# Antibody edits against a bleomycin resistance protein

An arginine on a helix of the target, a bleomycin resistance protein from the Terrabacteria group, lay hydrogen-bonded to the light chain of the starting antibody Fv. All structures and binding effects here were computed, and none was measured at the bench.

Target: MTFLAATPALPVRDVARAVAFYRERLGFESPHVDPGFAVMRRDRVEIHLWEANNPSCPGAEPFLAGSASCRVRVTGLPQLYAEFQAQGVVHPNGALAGRPWGVDDFTILDIDGNAIGFDAPTGADS

Starting design: VH: QVQLVQSGAEVKKPGASVKVSCKASGYTRNITFIHWVRQAPGQGLEWMGRINVASGRTKYAPRLQDRVTMTRDTSTSTVYMELSSLRSEDTAVYYCARLPLDEPDYWGQGTTVTVSS VL: DVVMTQSPLSLPVTLGQPASISCKSSQSFQLSGGYTFLNWFQQRPGQSPRRLIYWASDRDSGVPDRFSGSGSGTDFTLKISRVEAEDVGVYYCMQSLYDPYTFGQGTRLEIK

Here is the predicted structure of the unmutated complex.
Amino acid sequence: MTFLAATPALPVRDVARAVAFYRERLGFESPHVDPGFAVMRRDRVEIHLWEANNPSCPGAEPFLAGSASCRVRVTGLPQLYAEFQAQGVVHPNGALAGRPWGVDDFTILDIDGNAIGFDAPTGADS
Amino acid sequence: QVQLVQSGAEVKKPGASVKVSCKASGYTRNITFIHWVRQAPGQGLEWMGRINVASGRTKYAPRLQDRVTMTRDTSTSTVYMELSSLRSEDTAVYYCARLPLDEPDYWGQGTTVTVSS
Amino acid sequence: DVVMTQSPLSLPVTLGQPASISCKSSQSFQLSGGYTFLNWFQQRPGQSPRRLIYWASDRDSGVPDRFSGSGSGTDFTLKISRVEAEDVGVYYCMQSLYDPYTFGQGTRLEIK
């Protein structure tokens, strides 16, 4: 038996508005959208959005919108940074930089304040 | 202010290709998507697809995906739509448009493409 | 593909009177929070389309308040409270949730 992938699930205030943000600002597609839940996809990466503080959504926690983070490994990190910088979504403290553990990364904030980090190995073009 | 200016009218024969340009000017912010919509004479609107102008990524309507190609040139702020293997039913006005949900829409003036033998 | 069905397809109206246009979708767009990816466009004779309404009910900047949108689920309505001469044209609903984006057939509004 083999683990294949992990899919981040990020809490948002309103799924429709978050879907619009991820499509318009972050270049995701939305192959599945339901009340209180959406699947967002870009390339091979899938992120799920769920509506926090919605009593109709099983397992919802009060006031959780914007409270989560995830990291996405990418190729073309400098080009992606330029794309998101132009959209004004880069975290104030999350500019592109090298890390002591051998990656370069940057961080964006989504519409509700969830943090998404993007990284690549320092010097790799993956 | 913001304008989308398209290339001029085209007359083509069946089986040929057409490439329509759409140039953005007057922007104070970058556009994320340019959409292409066409309208056959006396008919309604048909969405053909979109291109992300920053990444070059595209999404095409399934009916057209074998024949349509959208590209961009970031240095001239121009996007292109190319439709190949033209048929008489491809006769239409072709529009480029910016269709955000939280900002005003903007449309090109339209490009008439006529396909006739 | 999501099918959008408009009625009526032809709508003659007396100046100053109200007009109402229906749009029905083959799939529900009901999302929590009341936001719906349903748009209304106007196309005046000889012109490019222009969006009037997004989120089913929100007017774009510069759209007169005589235009209003409503509806949820599969049934949506565009209303003009008092038709003016400049309102002549074709009106389209469009869903922008699922690819491909799809338009209704259009409703031609004319002054009688």

Numbering runs sequentially along each chain. Antibody residues are marked heavy or light, and all others are the target's. Each design was made from the current lead, and its edit was kept only if it ranked higher.

## CDR-H1, CDR-H2 and CDR-L1

The first edit was heavy T to L at position 32, in CDR-H1, where threonine rested on E24 and hydrogen-bonded to its backbone and to Q87. Predicted binding was stronger, and this design became the current lead. Leucine lay against R25 and E83, probably covering their nonpolar stems. Heavy E103 also gained a salt bridge to R25, while heavy R50 lost its bridge to E29.

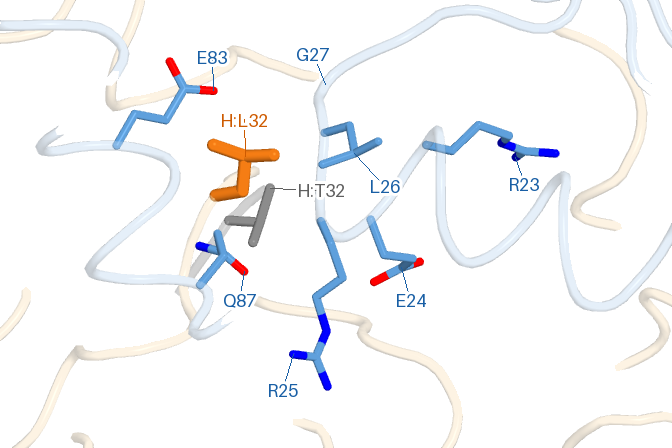
Heavy T (gray) to L (orange) at position 32, with target E24, R25, E83 and Q87 in blue. These views use one predicted model apiece and draw its polar contacts as dashes; some don't hold up in repeat predictions, and the text doesn't count them.

In CDR-L1, light Y to E at position 35 replaced a tyrosine that lay across D14 and R17 and hydrogen-bonded to the latter. The design ranked far lower. It could not be placed reliably on the target, perhaps because D14 repelled the new carboxylate.

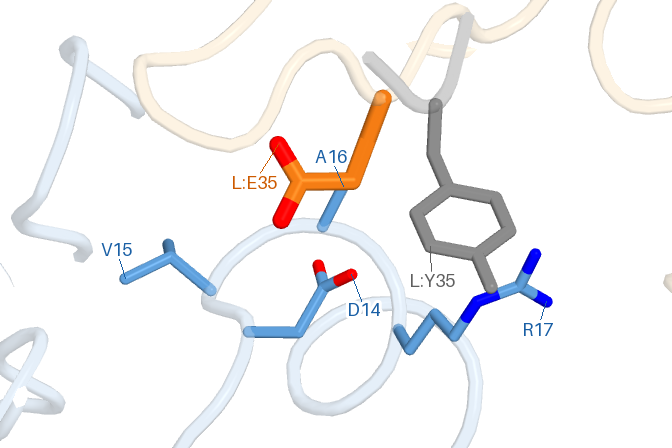
Light Y to E at position 35, with target D14 and R17.

Heavy S to Y at position 55 changed a CDR-H2 serine that only grazed R42. This was predicted to diminish binding sharply. No dependable arrangement emerged, and the ring may have been too bulky for the space.

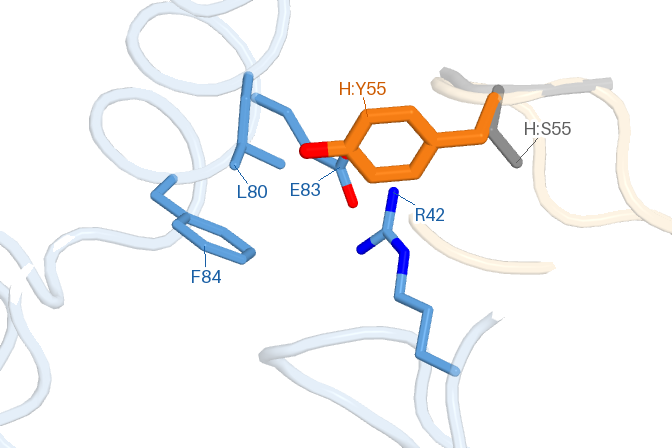
Heavy S to Y at position 55, laid onto the earlier design's pose, with target R42, L80, E83 and F84.

Light Y to S at position 35 removed the ring from D14 and R17 but retained a hydroxyl. Predicted binding was about the same, and the current lead kept tyrosine. Serine hydrogen-bonded to both residues and light D58 gained a salt bridge to R17, which plausibly offset the lost packing.

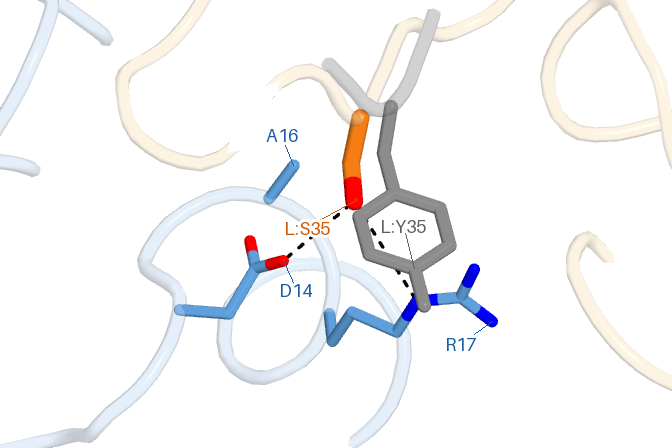
Light Y to S at position 35, with target D14, A16 and R17.

Next came heavy R to S at position 50, in CDR-H2, where the arginine sat near the similarly charged R23. Predicted binding was much weaker, with no trustworthy placement. The current lead's contacts did not explain this, though the starting design's salt bridge to E29 suggested a role for the arginine.

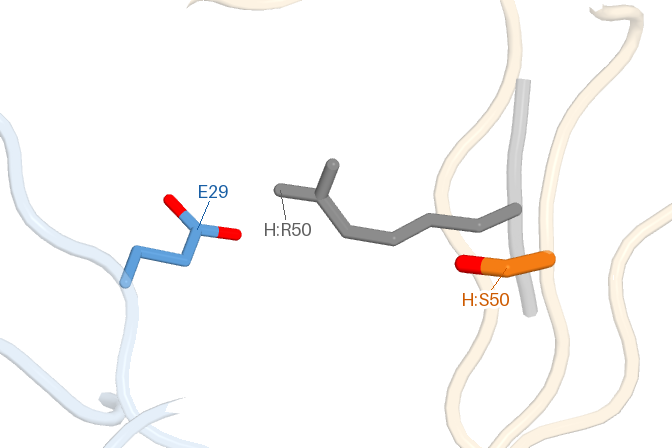
Heavy R to S at position 50, with target E29.

Light F to I at position 37 exchanged a CDR-L1 ring that covered A16, V19 and A20. The design ranked far lower, and its position on the target was uncertain. A broad, flat ring probably covered these small nonpolar helix residues in a way that branched isoleucine could not.

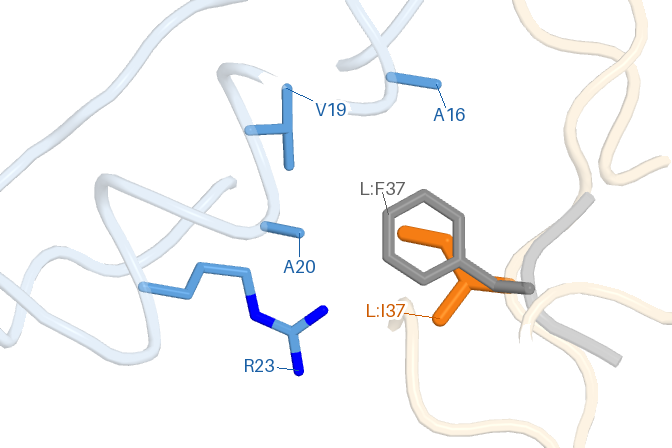
Light F to I at position 37, with target A16, V19 and A20.

Light Y to Q at position 35 put a flexible amide in place of the ring on D14 and R17. The edit was predicted to diminish binding. Heavy L101 picked up contact with A20, but glutamine found no lasting partner, apparently supplying neither tyrosine's packing nor serine's hydrogen bonds.

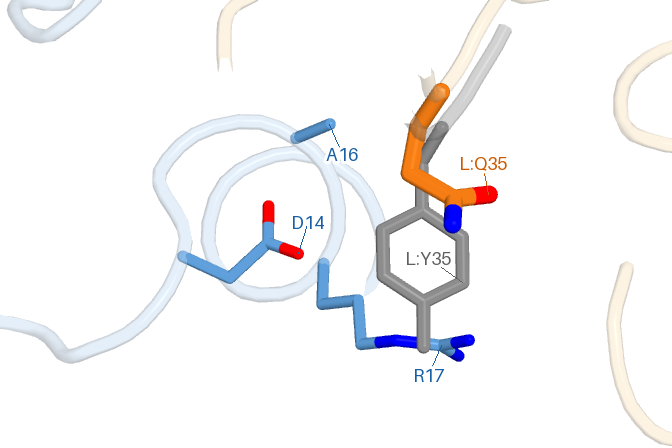
Light Y to Q at position 35, with target D14 and R17.

Light Y to W at position 35 enlarged the ring that met D14 and R17. Predicted binding was far weaker, and the complex could not be modelled with confidence. Aromatic character alone seemed insufficient: both tolerated residues, tyrosine and serine, carried a hydroxyl, and tryptophan may also have been too large.

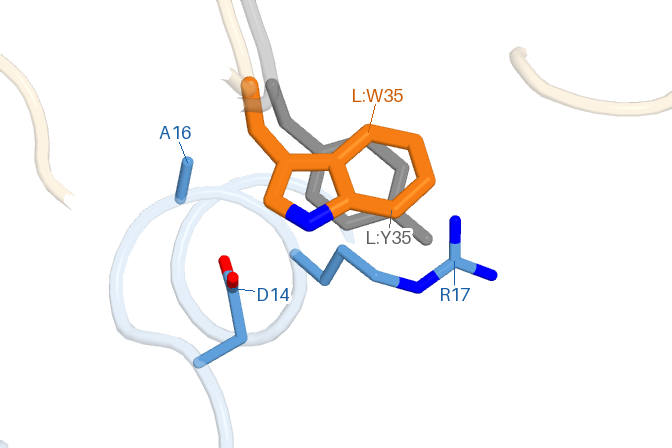
Light Y to W at position 35, with target D14 and R17.

## The CDR3 loops and their CDR1 neighbours

In CDR-H3, heavy D to E at position 102 lengthened an acid that only brushed R17. The design ranked higher and became the current lead. Glutamate formed a salt bridge with R17, most likely because its extra methylene brought the charge within reach.

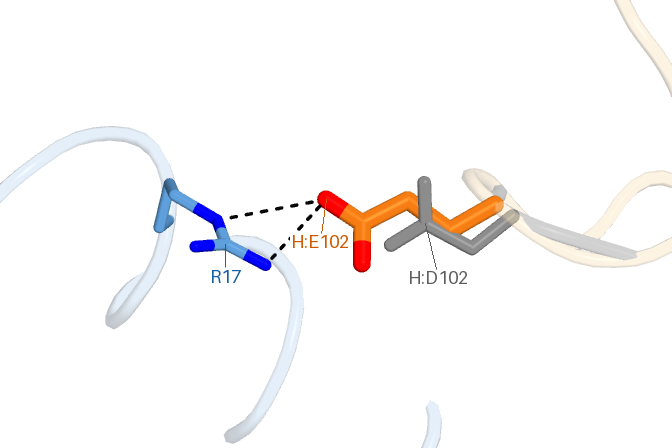
Heavy D to E at position 102, with target R17.

Heavy L to P at position 32 replaced the leucine lying against R25 and E83. Predicted binding was weaker. Proline touched E24 instead, while heavy F33 met R23, heavy R50 regained its bridge to E29, and light D99 came near that same acid. Like threonine, proline seemed too short to span R25 and E83.

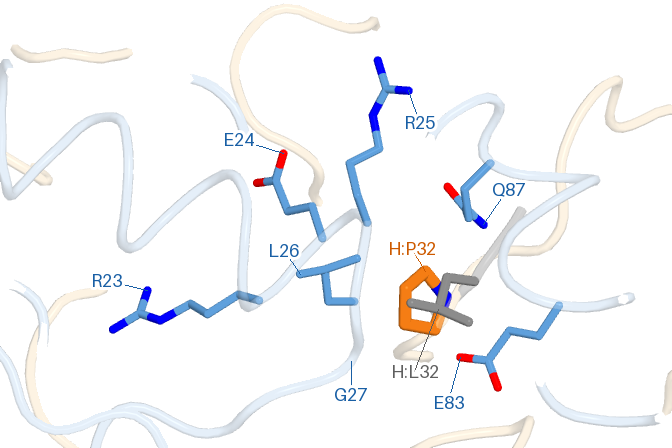
Heavy L to P at position 32, with target E24, R25 and E83.

Light L to Q at position 97 altered a CDR-L3 leucine that leaned on V33 and hydrogen-bonded through its backbone to R23. This was predicted to diminish binding greatly. Glutamine merely skimmed R23, S30 and V33, although light F37 gained contact with R23. The polar amide probably suited V33 poorly, loosening the backbone bond as well.

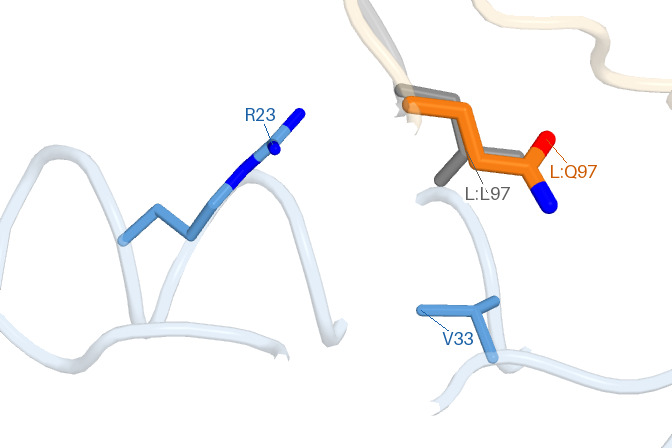
Light L to Q at position 97, with target R23 and V33.

Heavy E to A at position 102 removed the carboxylate paired with R17. The design ranked far lower and had no reliable bound structure. Since even the shorter aspartate had supported a modelled complex, negative charge here may have mattered beyond the direct salt bridge.

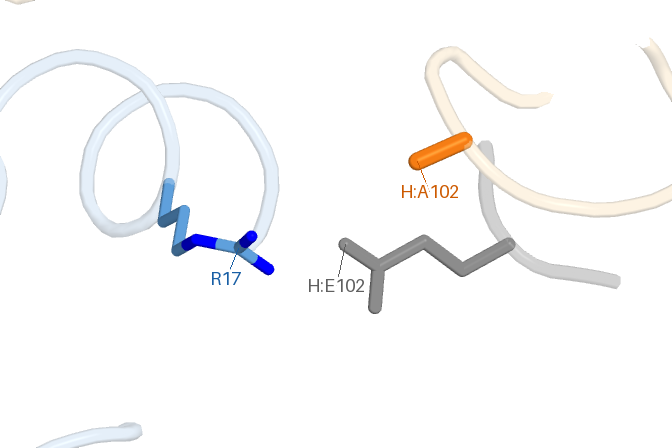
Heavy E to A at position 102, with target R17.

In CDR-L1, light L to E at position 31 changed a leucine nestled among A16, V33, D34 and P35. Predicted binding was much weaker. Glutamate held no consistent contact, likely because it brought an acid onto a largely nonpolar patch beside D34.

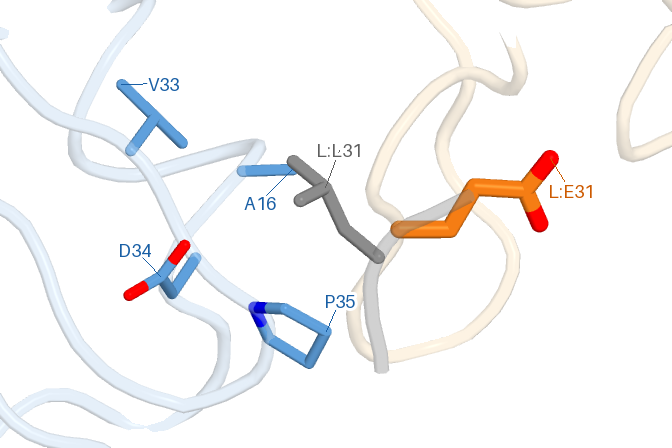
Light L to E at position 31, with target A16, V33, D34 and P35.

Heavy P to R at position 100 replaced a CDR-H3 proline that scarcely reached E24. The edit was predicted to boost binding and joined the current lead. Arginine stretched along E24 and R25 and hydrogen-bonded to the E24 backbone and Q87, the partners heavy T32 once had. These contacts apparently outweighed repulsion from R25. Elsewhere, heavy R50 bridged to E29 again, with the like-charged light D99 close to that acid.

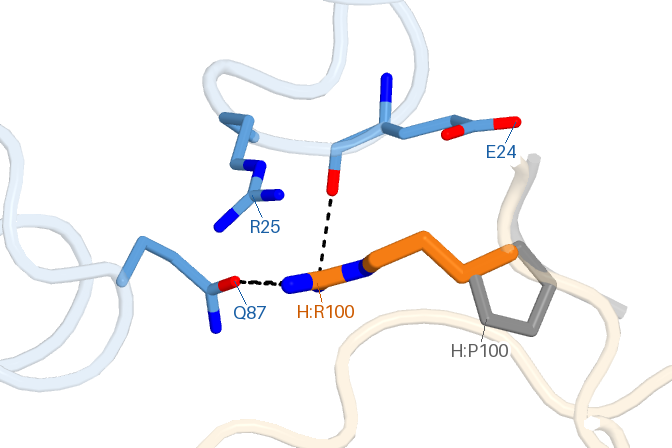
Heavy P to R at position 100, with target E24, R25 and Q87.

Light L to E at position 31 was then made in this background, where the leucine contacted D34 and P35. The design ranked far lower. No credible placement was found, consistent with an acid being unwelcome beside D34.

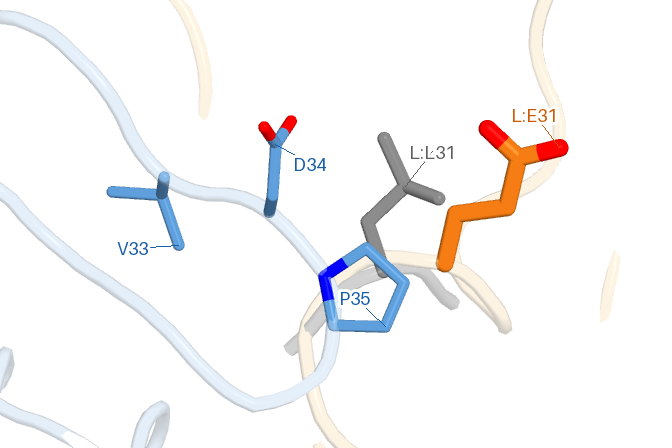
Light L to E at position 31, with target V33, D34 and P35.

## The whole interface

The best design combined three heavy-chain edits: T to L at position 32, D to E at position 102 and P to R at position 100. It ranked far higher than the start, and its interface was predicted with confidence.

Final design: VH: QVQLVQSGAEVKKPGASVKVSCKASGYTRNILFIHWVRQAPGQGLEWMGRINVASGRTKYAPRLQDRVTMTRDTSTSTVYMELSSLRSEDTAVYYCARLRLEEPDYWGQGTTVTVSS VL: DVVMTQSPLSLPVTLGQPASISCKSSQSFQLSGGYTFLNWFQQRPGQSPRRLIYWASDRDSGVPDRFSGSGSGTDFTLKISRVEAEDVGVYYCMQSLYDPYTFGQGTRLEIK

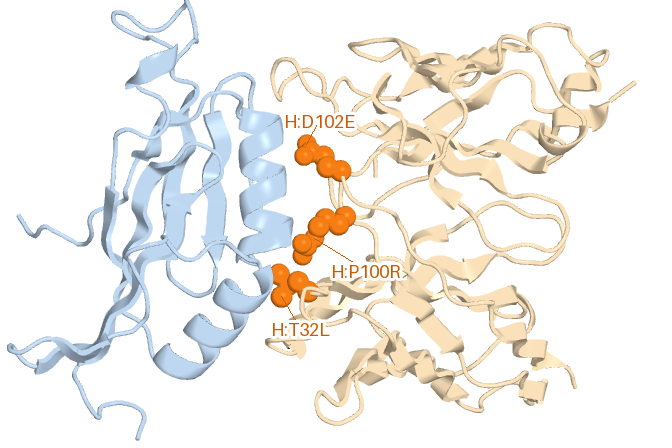
The final complex, with the target pale blue, the antibody pale orange and side chains that differ from the start as orange spheres.

Against this target, the predictions favored nonpolar light-chain contacts: a flat ring at light 37 over A16, V19 and A20, and leucines at light 31 and 97 against the loop from V33 to P35. Light 35, beside D14 and R17, did best with tyrosine or serine.

On the heavy chain they favored reach: leucine at 32 for R25 and E83, arginine at 100 for E24 and Q87, and glutamate at 102 for R17, with arginine retained at 50 near E29. They disfavored acids at light 31 or 35, glutamine at light 35 or 97, isoleucine at light 37, larger side chains at light 35 or heavy 55, proline at heavy 32, and small uncharged replacements at heavy 50 or 102.